Client: How can an antibody cover a largely helical site where hydrophobic side chains lie among charged ones, without burying a charge unpaired? My target is a PqqD family peptide modification chaperone from Terriglobus albidus.

Target sequence: MFSAEGGSMSSDSMSPDSMSPDSMTPDSIPQMTPGYRLHPTQDVVLIPEGVLELSGPSRDILLEVDGRRTVREIVHNLAAKYEGADENEMLDDVVALLGRLAERGVLQG

Starting antibody Fv: VH: EVQLQQSGPELEKPGASVKISCKASGYTFTYRPTNWVKQSNGKSLEWIGNIFVANGNTSYNQKFKGRATLTVDKSSSTAYMQLKSLTSEDSAVYYCARKPSLSQPGLYWGQGTTLTVSS VL: DIQMTQSPASLSASVGETVTITCRASKNINDDLAWYQQKQGKSPQLLVYNADNLEEGVPSRFSGSGSGTQFSLKINSLQPEDFGSYYCQHDFSTPLTFGGGTKLEIK

A model of the two together, with the target as the first chain:
Amino acid sequence: MFSAEGGSMSSDSMSPDSMSPDSMTPDSIPQMTPGYRLHPTQDVVLIPEGVLELSGPSRDILLEVDGRRTVREIVHNLAAKYEGADENEMLDDVVALLGRLAERGVLQG
Amino acid sequence: EVQLQQSGPELEKPGASVKISCKASGYTFTYRPTNWVKQSNGKSLEWIGNIFVANGNTSYNQKFKGRATLTVDKSSSTAYMQLKSLTSEDSAVYYCARKPSLSQPGLYWGQGTTLTVSS
Amino acid sequence: DIQMTQSPASLSASVGETVTITCRASKNINDDLAWYQQKQGKSPQLLVYNADNLEEGVPSRFSGSGSGTQFSLKINSLQPEDFGSYYCQHDFSTPLTFGGGTKLEIK
Repeated sequence: MFSAEGGSMSSDSMSPDSMSPDSMTPDSIPQMTPGYRLHPTQDVVLIPEGVLELSGPSRDILLEVDGRRTVREIVHNLAAKYEGADENEMLDDVVALLGRLAERGVLQG
Repeated sequence: EVQLQQSGPELEKPGASVKISCKASGYTFTYRPTNWVKQSNGKSLEWIGNIFVANGNTSYNQKFKGRATLTVDKSSSTAYMQLKSLTSEDSAVYYCARKPSLSQPGLYWGQGTTLTVSS
Repeated sequence: DIQMTQSPASLSASVGETVTITCRASKNINDDLAWYQQKQGKSPQLLVYNADNLEEGVPSRFSGSGSGTQFSLKINSLQPEDFGSYYCQHDFSTPLTFGGGTKLEIK
């Protein structure tokens, strides 16, 4: 479930301890939630309670998440791999995708 | 403007294979998935699988794994779905479809390809 | 696999009426739900994404609502061009699955 307040006033968004990861930005440094790991071949995240199923494209993007690079850096690297990629459009798309994964508890950052 | 143009109607015999094409135009973001969906009896919709255009990675619905094969030709911006060992149960309309973005639920659909399998 | 249970399977209504179609997911899918309209002989057309966001160009008499496992599509002031079939679909995980559809007939 997502709250629409992701675009709320900046002063309200400065409550980091209560902050939902749904505020993913190009400068965020996403990281897999501790104890979660991507299955080596399947579209699932392994979690302590079992598995959390993904849609297919999410796995390919999560392979790049390392807890060290910003989303912008991840997208720059991905765009270099794919001929004809529009890096700015790709950035918006990946930011949104990682934000939805963070809402599901897969990511923090 | 983005369009998905599918190949024309197919008539096949049981046991044969068919390959349906889906040409994308106006699409410049190469890593969005192309989805394939079967519609039976003008009503029931079943996801067959998807393929990530940029690298060819696939995910399949278990019901179709082993019978359906999804591929892409990046140079022509064309996705393909091959279905083998056809039976009359495979008679349906097949759609290719793409997501507007990776994060957004929802699909934009091609015009559909009617497959008829009869002896 | 997440089952999408859509109801009613068919519905007849008069022009000007308000109708509601429902969709239930067998597991929590957050707001990862889309609604489609399919006219006879045509491809499905996206109406709603993220459960309650109206696709560009879709008339404001359509609205989506819900989250988790319970979702609704509401059509206010039904028009003759609204007849056809309606489907929900989740994109929370693979496989993507669809509701069984609702055939809306105008009286």

Consultant: It needs nonpolar packing and polar partners side by side. All structures and outcomes here are computed, not measured, with each effect coming from a comparison of predicted interfaces. Numbering is sequential along each chain, and each round is compared with the parent sequence, the best so far.

Client: Heavy-chain Ala54 rests against target Tyr82. What does Ala54 to Pro do?

Consultant: It scores level with the parent sequence. Proline touches the same tyrosine, apparently adding nothing, so alanine stays.

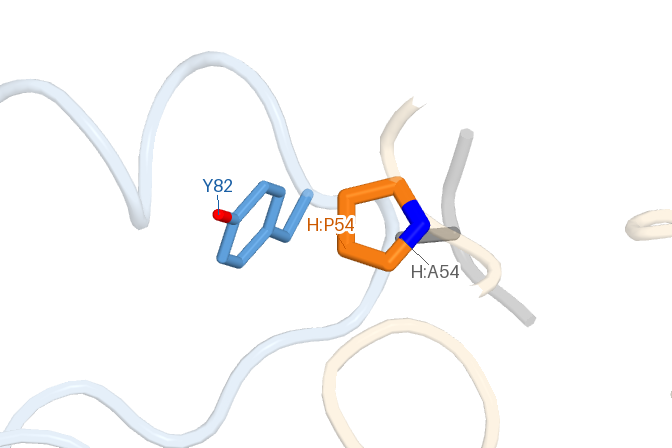
Heavy-chain Ala54 to Pro beside target Tyr82, with the old side chain gray, the new one orange and target residues blue. Only one of the repeated predictions is pictured each time, with dashes for its possible hydrogen bonds; the text goes by what most predictions agree on, which may be fewer bonds.

Client: What about heavy-chain Ser101 to His with light-chain Asn30 to Trp, Asp32 to Gln and Ser93 to His? The original residues respectively graze target Asp93, graze Arg104, form a salt bridge with Arg100, and hydrogen-bond to Glu53 while touching Leu54.

Consultant: The combination ranks lower and is dropped. It yields no reliable pose. Lost charge pairing or added bulk could be responsible, but no single substitution can be blamed.

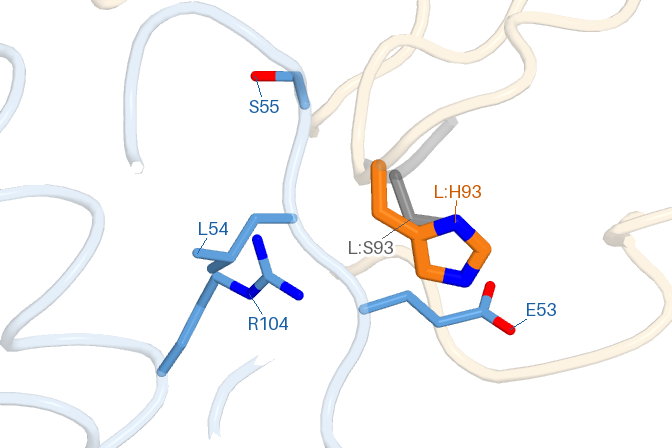
Light-chain Ser93 to His, laid onto the earlier pose, near target Glu53, Leu54, Ser55 and Arg104.

Client: Heavy-chain Tyr31, in CDR-H1, lies against target Tyr82 and Met90. How does Tyr31 to Trp fare?

Consultant: It is predicted to improve binding and joins the parent sequence. In a shifted pose, tryptophan keeps those neighbours, reaches target Pro57, Asp93 and Val94, and hydrogen-bonds to Asp93. The indole probably suits this spot by combining a broad nonpolar face with an NH donor. Heavy-chain Thr28 also gains a hydrogen bond to target Glu89.

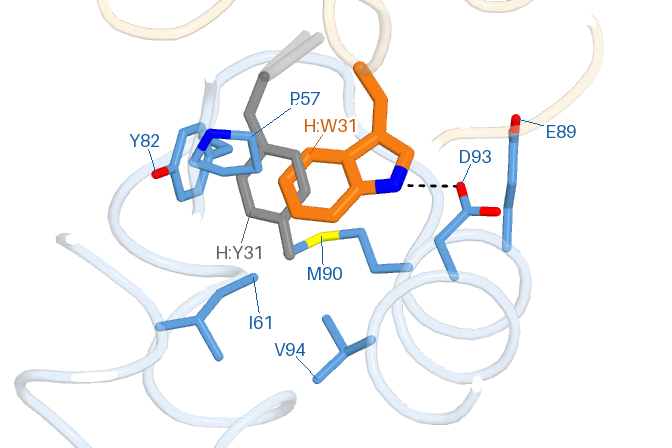
Heavy-chain Tyr31 to Trp among target Pro57, Tyr82, Met90, Asp93 and Val94.

Client: Given that bond to target Glu89, what about heavy-chain Thr28 to Ser?

Consultant: The ranking hardly moves, and threonine remains. Serine only brushes target Gly84, Asp86 and Glu89, suggesting the bond is dispensable here.

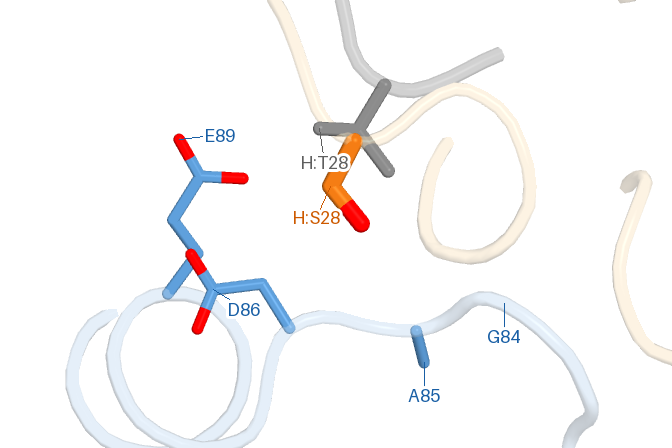
Heavy-chain Thr28 to Ser near target Gly84, Asp86 and Glu89.

Client: Heavy-chain Asn55 hydrogen-bonds to target Asp60 and touches Tyr82. And Asn55 to Met?

Consultant: Predicted binding is about the same, so asparagine stays. Methionine packs against both, and the pose moves. New polar contacts with target Asp60 and Glu53 may offset lost packing by heavy-chain Trp31 and Phe52.

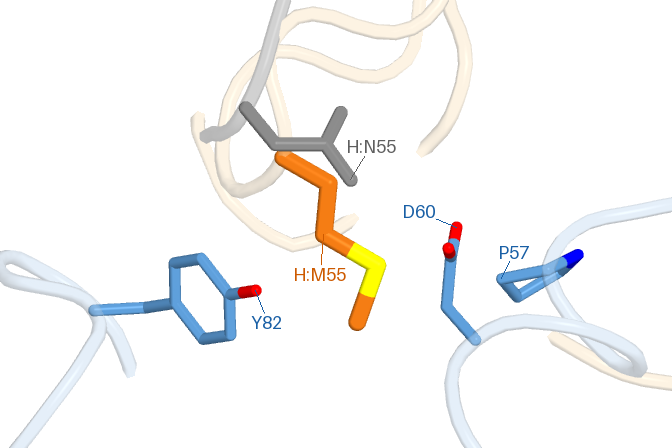
Heavy-chain Asn55 to Met, with the old binder laid onto the new pose, near target Pro57, Asp60 and Tyr82.

Client: In CDR-H3, heavy-chain Ser103 sits against target Ala96. What follows from Ser103 to Ala?

Consultant: The modelled interface improves, and alanine is carried forward. It contacts target Ala96 and Arg100, with its backbone hydrogen-bonding to the arginine. Shedding a hydroxyl may let it settle closer to the helix.

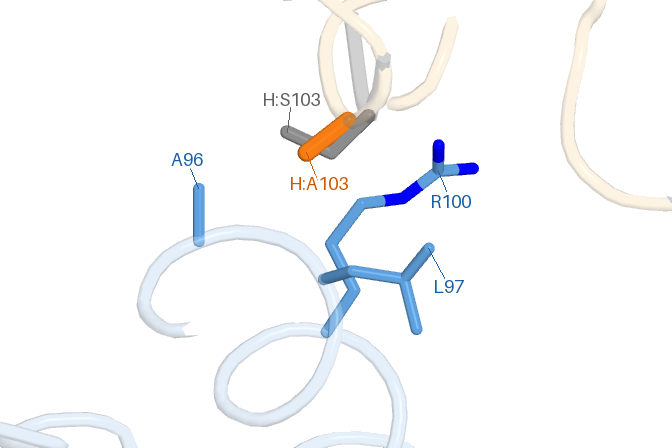
Heavy-chain Ser103 to Ala beside target Ala96, Leu97 and Arg100.

Client: Heavy-chain Phe52 covers target Gly56 and Pro57. What about Phe52 to Asn?

Consultant: It ranks alongside the parent sequence and is not kept. Asparagine hydrogen-bonds to the backbone of target Gly56. As the pose adjusts, heavy-chain Trp31 reaches target Ile61 but hydrogen bonds elsewhere disappear, so gains and losses may cancel.

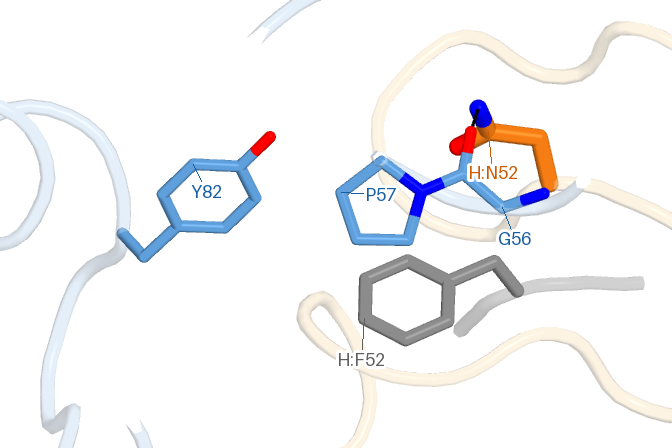
Heavy-chain Phe52 to Asn near target Gly56, Pro57 and Tyr82.

Client: Heavy-chain Thr28 now touches target Ala85 while bonding to Glu89. What does Thr28 to Ser do in this setting?

Consultant: It makes no appreciable difference, so threonine stays. Serine keeps the bond but loses the Ala85 contact, implying that the methyl group matters little.

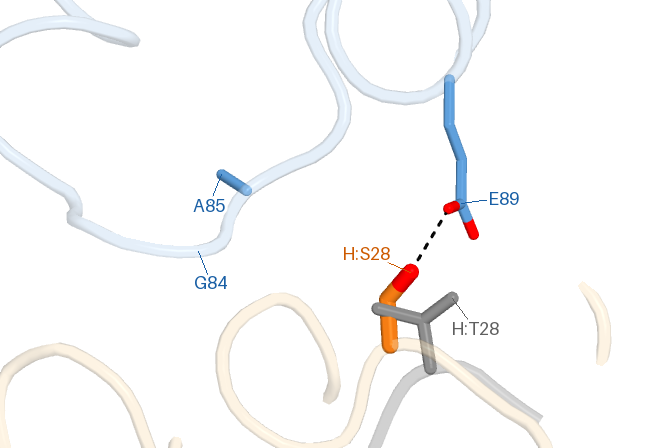
Heavy-chain Thr28 to Ser beside target Gly84, Ala85 and Glu89.

Client: Heavy-chain Thr30 skims the target loop at Glu83, Gly84 and Ala85. And Thr30 to Ile?

Consultant: The modelled interface holds steady, and the substitution is set aside. Isoleucine leans on target Ala85, perhaps too small a surface to matter.

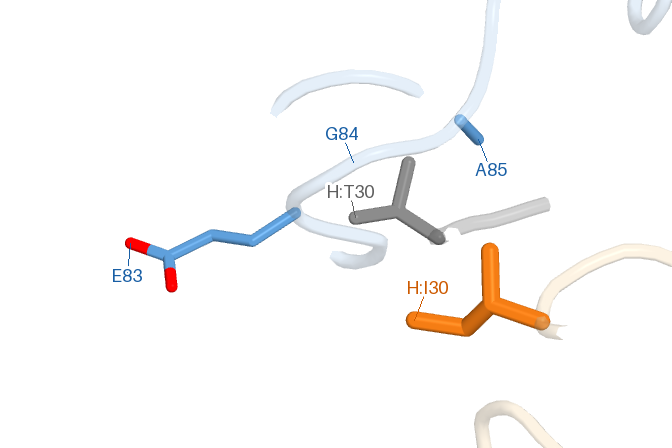
Heavy-chain Thr30 to Ile near target Glu83, Gly84 and Ala85.

Client: Light-chain Asn30 has no consistent target contact. How about Asn30 to Ile?

Consultant: The two rank about equally, so asparagine remains. Isoleucine only grazes target Glu103 and Arg104, charged neighbours that probably offer it little.

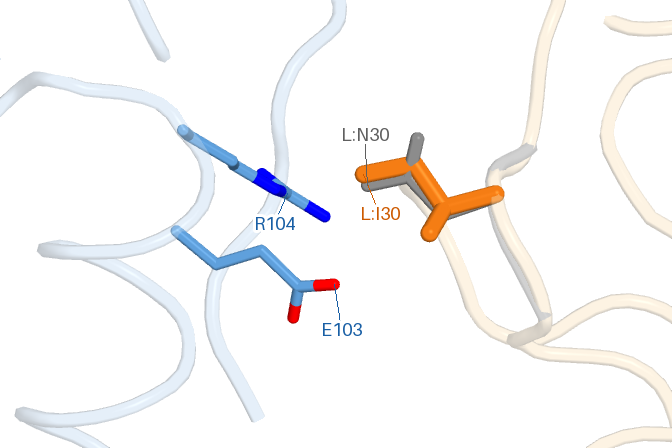
Light-chain Asn30 to Ile, with the old binder laid onto the new pose, near target Glu103 and Arg104.

Client: Heavy-chain Trp31 spans target Pro57, Tyr82, Met90, Asp93 and Val94, with a hydrogen bond to Asp93. What does Trp31 to Val do?

Consultant: It scores far below the parent sequence, which keeps tryptophan. The pose shifts, and valine reaches only target Ala85 and Met90. Alongside the tyrosine result, this suggests that hydrophobicity alone is insufficient without reach and perhaps a well-placed donor.

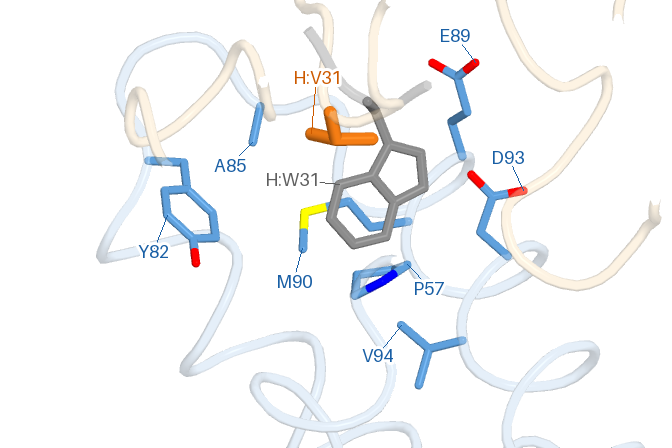
Heavy-chain Trp31 to Val among target Pro57, Tyr82, Ala85, Met90, Asp93 and Val94.

Client: Light-chain Thr94 hydrogen-bonds to target Glu53. What about Thr94 to Ser?

Consultant: Predicted binding is essentially unchanged, and threonine stays. Serine makes only glancing contact with Glu53, so this bond seems to contribute little.

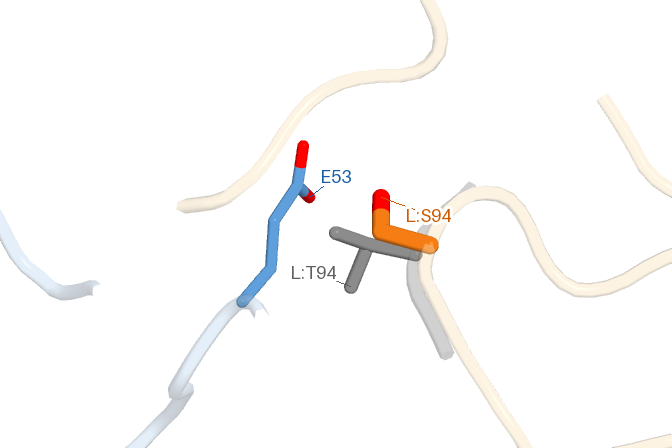
Light-chain Thr94 to Ser beside target Glu53.

Client: Heavy-chain Leu102 rests on target Asp93. How does Leu102 to Phe compare?

Consultant: It is predicted to bind worse, so leucine is retained. Phenylalanine touches target Pro57, Ile61 and Leu97 as well as Asp93, in an altered pose. Those extra contacts don't explain the decline, though the rigid ring may disturb the surrounding fit.

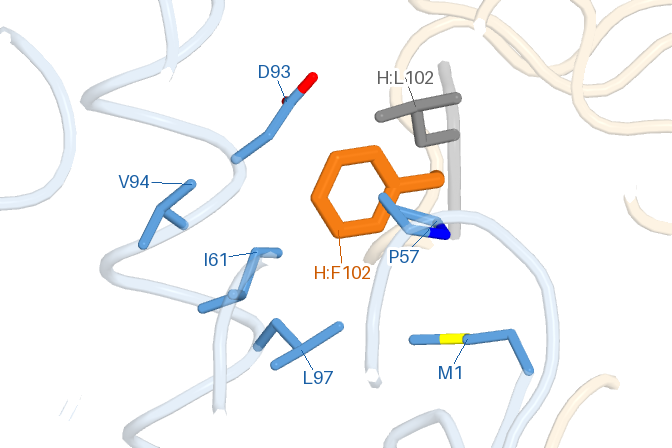
Heavy-chain Leu102 to Phe among target Pro57, Ile61, Asp93 and Leu97.

Client: Heavy-chain Pro105, in CDR-H3, makes no lasting target contact. What about Pro105 to Ser?

Consultant: It scores far above the parent sequence and is adopted. Serine makes no lasting contact either, but the pose changes. Heavy-chain Thr28 gains hydrogen bonds to target Glu89 and the Asp86 backbone, and heavy-chain Thr30 to the target Glu83 backbone, while heavy-chain Asn55 and Asn57 lose bonds. Removing proline's constraint may let CDR-H3 relax and the antibody reseat.

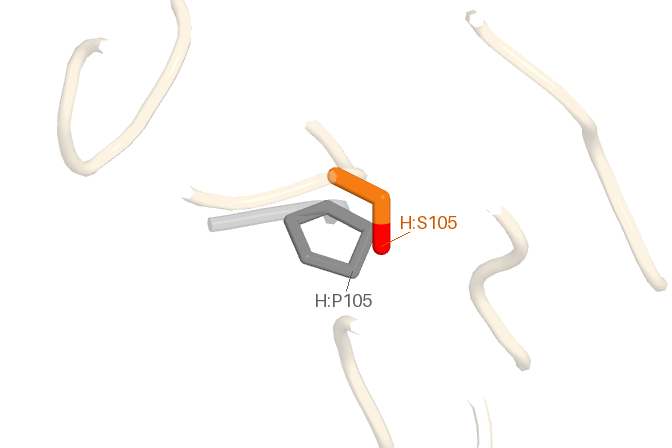
Heavy-chain Pro105 to Ser, with no target residue close enough to be drawn.

Client: What about heavy-chain Thr28 to Ser, Arg32 to Tyr, Pro33 to Val and Phe52 to Asn together? Thr28 bonds to target Asp86 and Glu89, and Arg32 forms salt bridges with target Glu89 and Asp93. Pro33 touches target Gly56, while Phe52 covers target Gly56, Pro57 and Tyr82.

Consultant: The set ranks higher and is kept. In a shifted pose, heavy-chain Ser28 preserves the bonds and touches target Ala85, while heavy-chain Tyr32 packs against and hydrogen-bonds to both acids. Heavy-chain Val33 and Asn52 just brush target Gly56, and heavy-chain Thr30 meets target Tyr82. Ser28 and Asn52 are each neutral in earlier parent sequences, but that doesn't establish which substitution helps here.

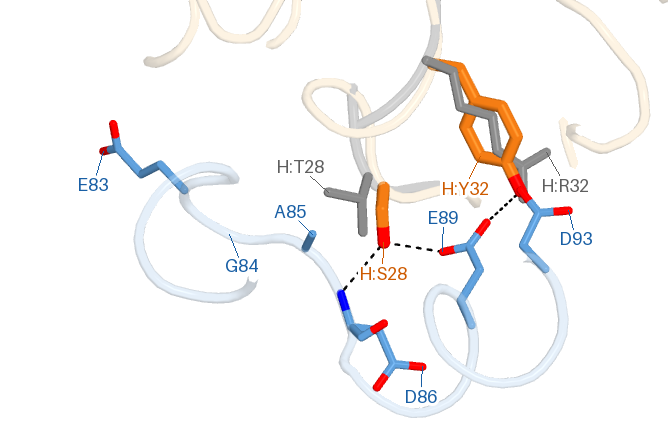
Heavy-chain Thr28 to Ser and Arg32 to Tyr near target Ala85, Asp86, Glu89 and Asp93.

Client: Which design is best overall?

Consultant: This last one, which has a confidently modelled interface and is predicted to bind far better than the start.

Final sequence: VH: EVQLQQSGPELEKPGASVKISCKASGYSFTWYVTNWVKQSNGKSLEWIGNINVANGNTSYNQKFKGRATLTVDKSSSTAYMQLKSLTSEDSAVYYCARKPSLAQSGLYWGQGTTLTVSS VL: DIQMTQSPASLSASVGETVTITCRASKNINDDLAWYQQKQGKSPQLLVYNADNLEEGVPSRFSGSGSGTQFSLKINSLQPEDFGSYYCQHDFSTPLTFGGGTKLEIK

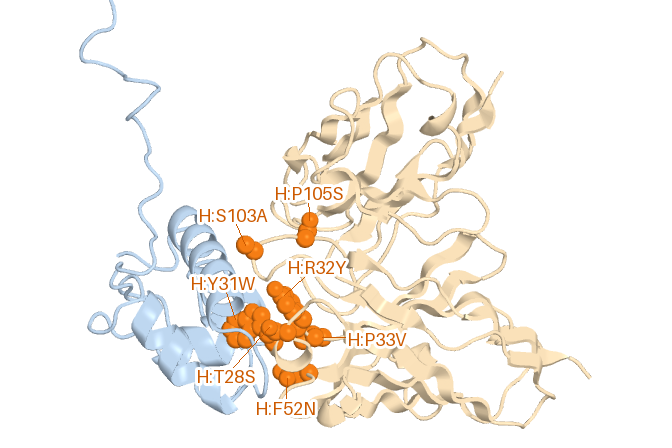
The final complex, with the target pale blue, the binder pale orange and side chains that differ from the start as orange spheres.

Client: What does this target want from a binder?

Consultant: The predictions favor a large aromatic donor, tryptophan, at heavy-chain 31, covering target Pro57, Ile61, Tyr82, Met90 and Val94 while bonding to Asp93. In heavy-chain CDR-H3, they favor leucine at 102, small nonpolar alanine at 103 and serine at 105, away from the contact surface.

Around that core, the best model has hydroxyl-bearing heavy-chain Ser28, Thr30 and Tyr32 along the target's acidic stretch from Glu83 to Asp93. Light-chain Asp31 and Asp32 pair with target Arg100 and Arg104, although neither aspartate is varied alone.

The predictions argue against valine at heavy-chain 31, phenylalanine at 102, proline at 105, and the combination that neutralizes light-chain Asp32 while adding bulky rings. Extra hydrophobic bulk at the rim brings no predicted gain.